The target is a transcriptional regulator from Sutterellaceae, and the sequence shown may be only one domain of it. The binder is a nanobody. Residues are numbered sequentially along each chain.

Target sequence: MNETAKSFFRSLTAEEKDAVAAKCGINRRYLNNLIYGDKRHPGVKLAAKIERATSCRITREQLRPDVDWKLLSGIL
Starting binder sequence: EVQLVESGGGQVETGGSLRLSCQASGSFFDILAVAWFRQRPGKEREFVATILMALGLTTYGSSVKGRFTISRDNAKSTVYLQMNSLKPEDTAVYYCYAILDRSVSWGQGTQVTVSS

A model of the two together, with the target as the first chain:
């Protein structure tokens, strides 16, 4: 994920992070690894779930800037 | 992850045809989408064609629609770009691109040169 997405997550309370993890069907430890880890990034399917869970406050493009998301339109 | 190797580039006269190949090594059946991009001299990389692997749905850039066809051969782990009615404007380095859930891959590129 890019620095904008990391900065957003680091501004959340613990309760808000728990809510995002729950909405995405992941545990809080895994979410923390995505935020604070050096080499971790969400898969494209999880990135789409995080975008929805944050009401587009973080976009899938910010979570996976390496992916050309236009190519995946209609399958996520 | 996958590694992608393009081949089939070369020089051809206006009106000619070429077929590019993008061979994948590794997790071919995990690929969600394969696309071809091209970069003309001094220009940004631009979209050419894509295939969504699960459904076989294809989409083309407007400048190549009707002339180029993207296809796949699952047994050979290969995606093709058939290029017909080639024009000098099609001269570019052509790149294969694949999206998996956790990774993307680019090929090294193959040069296509269309002479007048």
């Amino acid at each position: 994920m890019n620095e904008t997405a990391k900065s957003f997550f680091r501004s959340l309370t613990a309760e808000e992070k728990d809510a995002v993890a729950a909405k995405c069907g992941i545990n809080r430890r895994y979410l923390n690894n995505l935020i604070y880890g050096d080499k971790r990034h969400p898969g494209v399917k999880l990135a789409a779930k995080i975008e929805r869970a944050t009401s587009c406050r973080i976009t899938r493009e910010q979570l996976r800037p390496d992916v050309d998301w236009k190519l995946l339109s209609g399958i996520l | 992850e996958v590694q992608l190797v393009e081949s089939g580039g070369g020089q051809v006269e206006t009106g000619g045809s070429l077929r590019l190949s993008c061979q994948a090594s590794g997790s071919f059946f995990d690929i969600l989408a394969v696309a071809w991009f091209r970069q003309r001299p001094g220009k940004e990389r631009e979209f050419v064609a894509t295939i969504l692997m699960a459904l076989g749905l294809t989409t083309y850039g407007s400048s190549v629609k009707g002339r180029f066809t993207i296809s796949r051969d699952n047994a050979k782990s290969t995606v093709y770009l058939q290029m017909n009615s080639l024009k000098p404007e099609d001269t570019a380095v052509y790149y294969c691109y694949a999206i998996l859930d956790r990774s993307v891959s680019w090929g090294q590129g193959t040069q296509v040169t269309v002479s007048s």

Every structure and every outcome described here is computed; none has been measured in an assay.

## Design 1: Y97P

Introduced into the binder, Y97P gives a predicted affinity that is severely compromised. In the parent sequence, Tyr97 lies in CDR3, where its side chain hydrogen-bonds to the backbone of the target's Asp66 and Asp68 and packs against Asp68 and Leu71. With Pro97, the model no longer places the binder reliably, so no new contacts can be read. A likely reason is that proline offers neither an aromatic ring nor a polar side-chain group. The parent sequence stays unchanged.

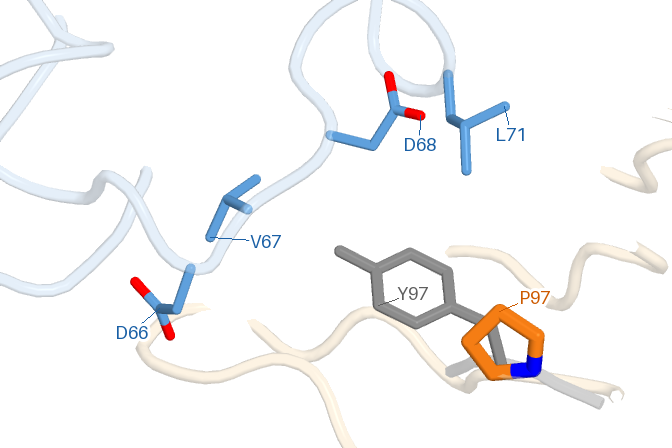
Y97P laid onto the earlier design's pose, with the old side chain in gray, the new one in orange, and target residues Asp66, Val67, Asp68 and Leu71 in blue. Dashes in these pictures mark polar contacts in a single prediction; the description keeps to bonds found in a majority of the models.

## Design 2: A35L/I99S

Variant A35L/I99S, scored against the target: a large predicted loss in affinity. Ala35, in CDR1, packs on the target's Leu71 in the parent sequence. Ile99, in CDR3, reaches Val67, Leu71 and Leu72. Neither replacement can be followed to a dependable position in the model. Serine is small and polar, which probably suits this hydrophobic patch poorly, but the two mutations come together and their shares cannot be separated. The parent sequence is kept.

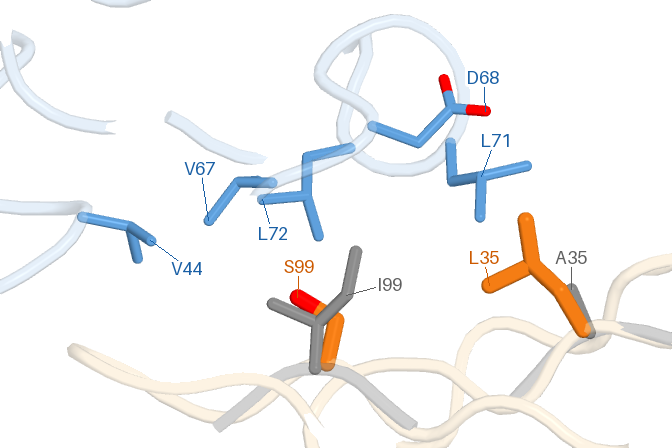
A35L and I99S laid onto the earlier design's pose, near target residues Val44, Val67, Asp68, Leu71 and Leu72.

## Design 3: I99Y/V104K

As a result of I99Y/V104K, predicted affinity decreases sharply. Ile99 starts out against the target's Val67, Leu71 and Leu72, while Val104, also in CDR3, packs on Asp66 and Val67. The model gives no trustworthy placement for Tyr99 or Lys104. Tyrosine is much larger than isoleucine, and lysine brings a charge where valine had none; either change could plausibly disturb the fit, and this design cannot say which does. The parent sequence remains as before.

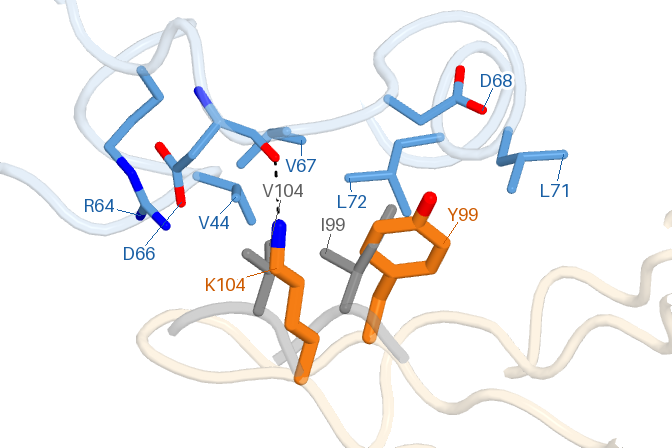
I99Y and V104K, with target residues Val44, Arg64, Asp66, Val67, Asp68, Leu71 and Leu72.

## Design 4: L52Y/R102E

The L52Y/R102E variant is predicted to be a weaker binder than the parent sequence. Leu52, in CDR2, packs on the target's Ile75; Tyr52 keeps that contact, adds packing on Leu71 and hydrogen-bonds to the Leu71 backbone. In CDR3, the side chain of Arg102 hydrogen-bonds to the target's Tyr30, and its backbone bonds to His41. Glu102 retains only the backbone bond. The lost Tyr30 bond may outweigh what Tyr52 gains, though the pairing leaves this open. Neither mutation is carried forward.

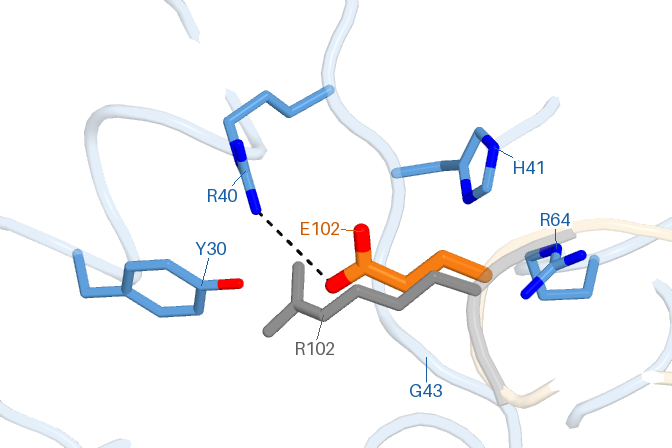
R102E, with target residues Tyr30, Arg40, His41, Gly43 and Arg64.

## Design 5: I99T

Introduced into the binder, I99T gives a predicted affinity that is compromised. Here the mutation stands alone, so the result belongs to it. Ile99 packs on the target's Val67, Leu71 and Leu72, whereas Thr99 holds on to Leu72 only. Nearby, the binder's Tyr97 also loses its hydrogen bond to the Asp66 backbone. Threonine is more polar than isoleucine, which probably makes it a poorer partner for these hydrophobic side chains. The parent sequence keeps Ile99.

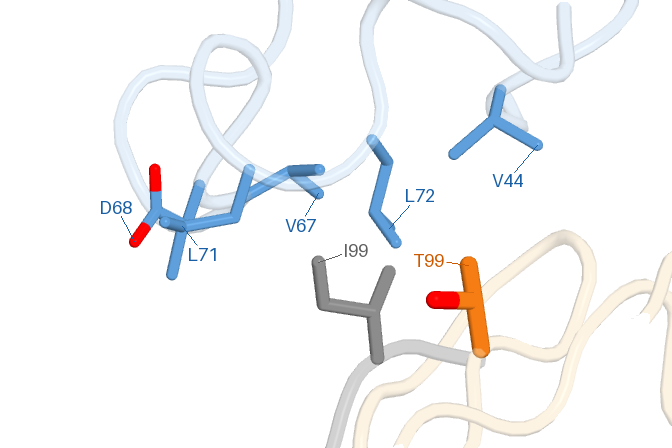
I99T, with target residues Val44, Val67, Asp68, Leu71 and Leu72.

## Design 6: L57R

Variant L57R, scored against the target: a predicted gain in affinity. Leu57, in CDR2, has no lasting contact with the target in the parent sequence, and Arg57 does little more than graze the target's Ser73. So slight a contact hardly explains the result. One possible inference is that a charged side chain is better suited than leucine to a spot with no hydrophobic partner. L57R is carried forward into the parent sequence.

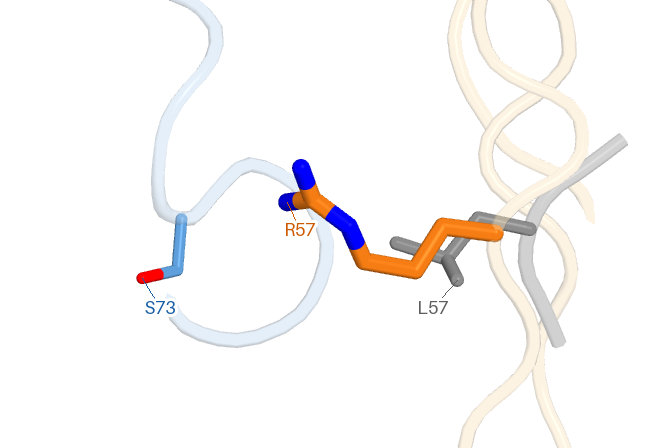
L57R, with target residue Ser73.

## Design 7: T50I

As a result of T50I, predicted affinity decreases sharply. Thr50, in CDR2, packs on the target's Leu71. Isoleucine is more hydrophobic and might be expected to suit a leucine neighbor, yet the model finds no position for the variant that can be relied on. The contacts do not explain why. Since this is the only mutation, the loss can at least be assigned to position 50. The parent sequence retains Thr50.

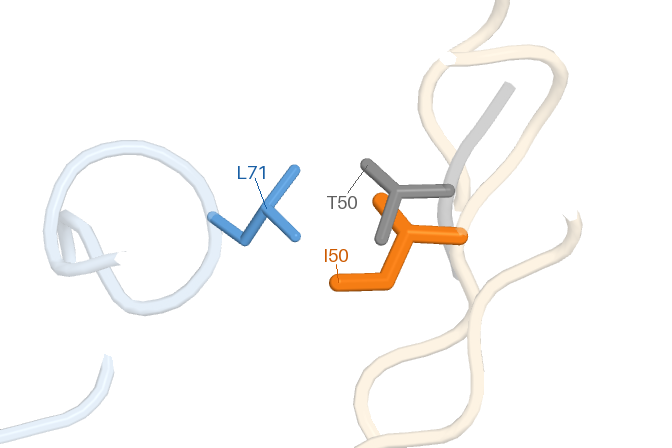
T50I, with target residue Leu71.

## Design 8: L52I/V104I

The L52I/V104I variant is predicted to be a stronger binder than the parent sequence. Leu52 packs on the target's Leu72 and Ile75, and Ile52 keeps only Ile75. Val104 packs on Asp66 and Val67, and Ile104 keeps only Asp66. Both replacements stay hydrophobic and similar in size, but the contacts become fewer, so they do not account for the gain. Nor can it be credited to one mutation over the other. Both are carried forward.

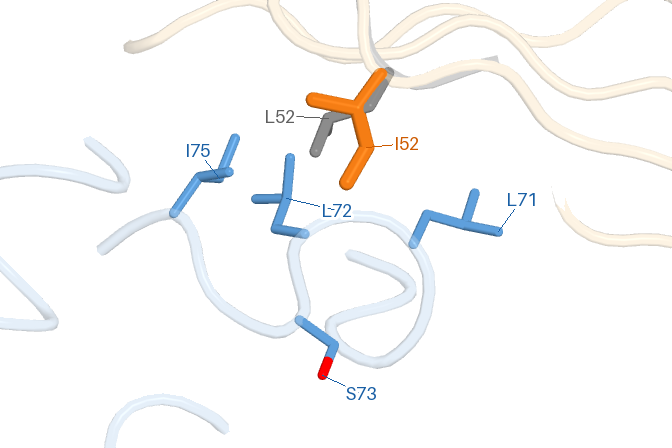
L52I, with target residues Leu71, Leu72, Ser73 and Ile75.

## Design 9: D101G/R102K

Introduced into the binder, D101G/R102K gives a predicted affinity that is severely compromised. Asp101, in CDR3, packs on the target's Gly43 and Lys45. Its side chain hydrogen-bonds to the backbone of Val44 and Lys45, and its own backbone bonds to Val44 and Arg64. Gly101 keeps only the backbone pairing with Val44. Arg102 bonds to Tyr30 and, through both side chain and backbone, to His41, despite having the like-charged Arg40 close by; Lys102 keeps only Tyr30. The binder's Leu55 also loses its packing on Ile75. Glycine has no side chain to replace aspartate's bonds, a probable part of the loss, but the two mutations are not separated. The parent sequence stands.

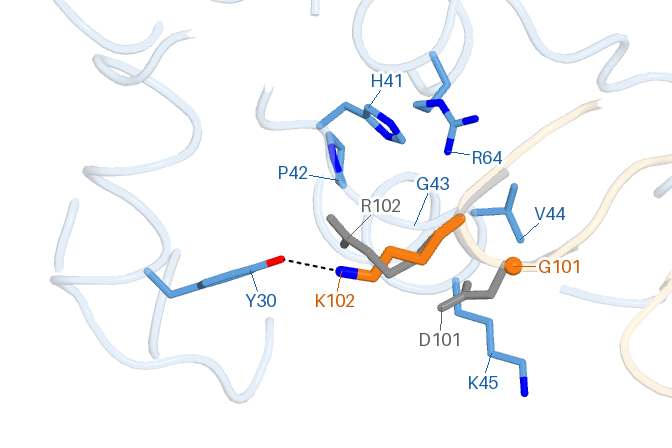
D101G and R102K, with target residues Tyr30, His41, Pro42, Gly43, Val44, Lys45 and Arg64.

## Design 10: A35K/D101I

Variant A35K/D101I, scored against the target: a large predicted loss in affinity. Ala35 packs on the target's Leu71, and Asp101 holds the stretch from Gly43 to Lys45, together with Arg64, through packing and hydrogen bonds. After the change, the modelled arrangement is too uncertain to show where either residue goes. Lysine sets a charge beside a leucine, and isoleucine cannot form aspartate's side-chain hydrogen bonds. Either could contribute, and the design does not tell them apart. The parent sequence is unchanged.

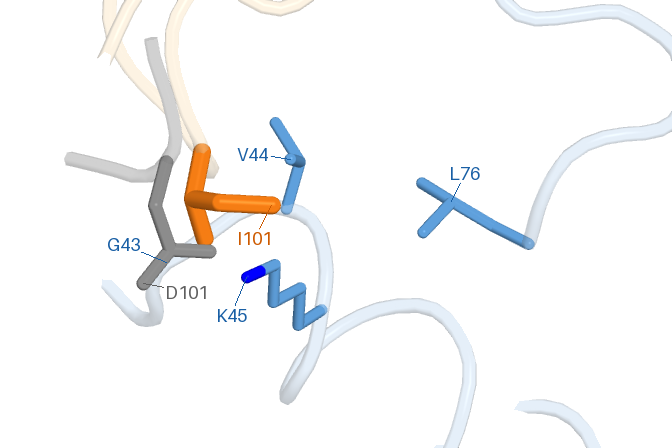
D101I laid onto the earlier design's pose, with target residues Gly43, Val44, Lys45 and Leu76.

## Design 11: L55F/R57I

As a result of L55F/R57I, predicted affinity decreases. Leu55, in CDR2, packs on the target's Ile75, and Phe55 does the same. The difference in contacts lies at position 57: in the current parent sequence the Arg57 side chain hydrogen-bonds to the backbone of Ser73, and Ile57 makes no lasting contact. Isoleucine has no polar group with which to form that bond, which may explain the loss, although an effect of the larger Phe55 is not excluded. Leu55 and Arg57 both stay.

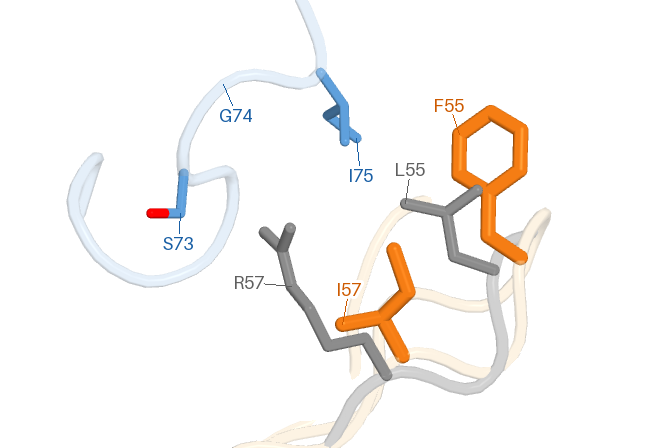
L55F and R57I, with target residues Ser73, Gly74 and Ile75.

## Design 12: L100Q

The L100Q variant is predicted to be about equal to the parent sequence in binding. Leu100, in CDR3, makes only a marginal contact with the target's Val44, and Gln100 does likewise. Exchanging a hydrophobic side chain for a polar one probably matters little here because so little of it meets the target. The mutation is not carried forward, and the parent sequence keeps Leu100.

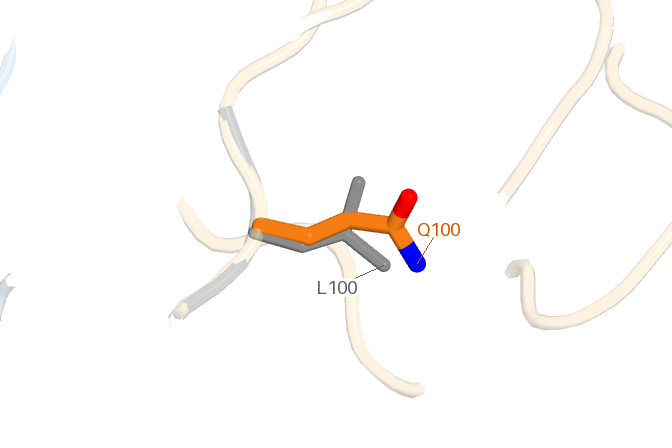
L100Q, with no target residue close enough to be drawn.

## Design 13: L32V/I99D

Introduced into the binder, L32V/I99D gives a predicted affinity that is severely compromised. Leu32, in CDR1, lightly touches the target's Val44, Lys45 and Leu72, while Ile99 packs firmly on Val67, Leu71 and Leu72. The model loses any clear view of how the variant sits. Aspartate would bring a negative charge into a hydrophobic cluster, a likely source of trouble, though L32V may contribute too. Neither mutation is retained.

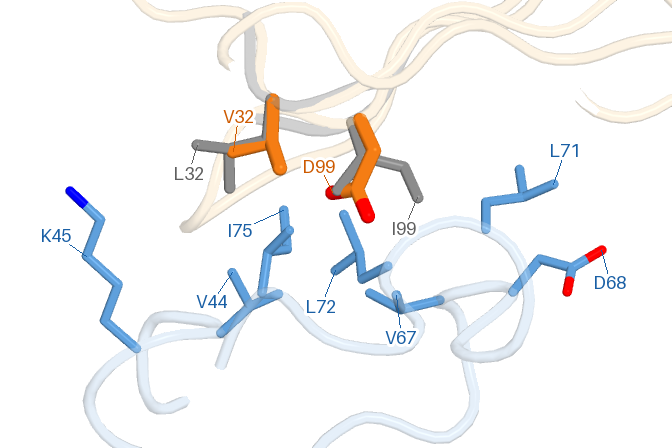
L32V and I99D laid onto the earlier design's pose, with target residues Val44, Lys45, Val67, Asp68, Leu71, Leu72 and Ile75.

## Design 14: A33P/A35M

Variant A33P/A35M, scored against the target: a large predicted loss in affinity. Both positions are in CDR1. Ala33 makes light contact with the target's Leu71 and Leu72, and Ala35 packs on Leu71. No contacts can be assigned to Pro33 or Met35, because the variant's placement is unreliable. Both new side chains are larger than alanine, so crowding is a reasonable inference, but the design does not show which one matters. The parent sequence keeps both alanines.

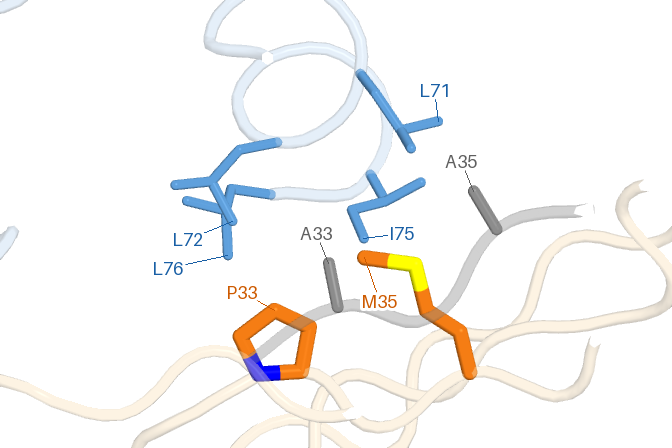
A33P and A35M, with target residues Leu71, Leu72, Ile75 and Leu76.

## Design 15: F28Y/Y97H

As a result of F28Y/Y97H, predicted affinity increases. Position 28, in CDR1, has no lasting contact with the target either before or after. At position 97, Tyr97 hydrogen-bonds to the Asp68 backbone and packs on Asp68 and Leu71, while His97 only brushes Leu71. Contacts are lost, so they do not explain the gain, and it cannot be assigned to either mutation. Histidine does remain both aromatic and polar, unlike the proline of the first design. Both mutations are carried forward.

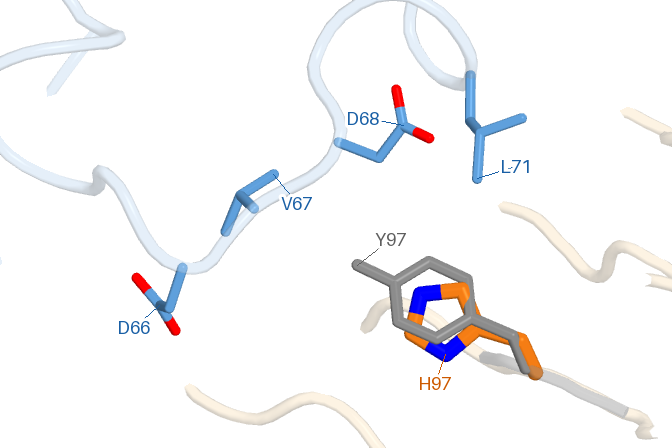
Y97H, with target residues Asp66, Val67, Asp68 and Leu71.

## Design 16: A35S/I99M

The A35S/I99M variant is predicted to be a far weaker binder than the parent sequence. Ala35 packs on the target's Leu71, and Ile99 on Val67, Leu71 and Leu72. Once more the model offers no pose firm enough to reveal the new contacts. Serine places a polar group where alanine met a leucine, which may hurt. Methionine is still hydrophobic, so if it shares the blame, hydrophobicity alone is not enough at position 99. The parent sequence is kept.

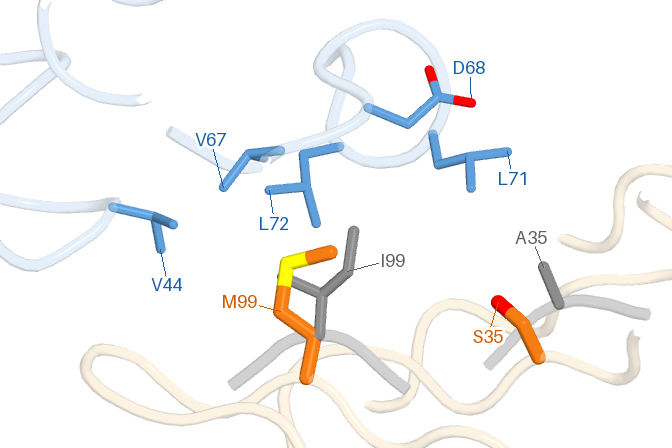
A35S and I99M, with target residues Val44, Val67, Asp68, Leu71 and Leu72.

## The final sequence

The best design overall is the parent sequence as it stands after F28Y/Y97H. It carries F28Y, L52I, L57R, Y97H and V104I, and is predicted to bind far better than the starting binder, with a confidently modelled interface.

Final binder sequence: EVQLVESGGGQVETGGSLRLSCQASGSYFDILAVAWFRQRPGKEREFVATIIMALGRTTYGSSVKGRFTISRDNAKSTVYLQMNSLKPEDTAVYYCHAILDRSISWGQGTQVTVSS

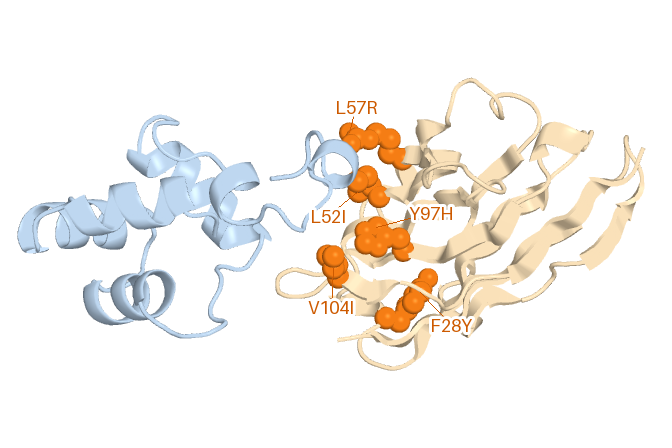
The whole final complex, with the target in pale blue, the binder in pale orange, and the side chains that differ from the start as orange spheres.

## What this target wants from a binder

The predictions favor a hydrophobic center built around the target's Leu71. Ile99 is its clearest anchor: Thr99 alone weakens predicted binding, and serine, tyrosine, aspartate and methionine all appear in losing pairs. Ala35 seems to need to stay small and nonpolar, since leucine, lysine, methionine and serine all fail there, though never tested alone. Thr50 is best left in place, for reasons the contacts do not reveal. Phe37 and Phe47 also pack on Leu71, but were never varied.

Beside this center, the predictions favor a polar grip. Asp101 hydrogen-bonds to the backbone of Val44 and Lys45, and Arg102 bonds to Tyr30 and His41. Replacements at both positions accompany losses, always in pairs, so keeping both residues is the cautious choice.

At the edge, isoleucine at 52 and leucine at 55 pack on Ile75, and arginine at 57 is favored over leucine. Isoleucine at 104 suits the model, while lysine there appears only in a losing pair. Position 97 accepts histidine but not proline, and position 100 seems indifferent to a polar swap. Above all, the predictions advise against placing polar or charged side chains at position 99, and against assuming that more contacts always mean stronger binding.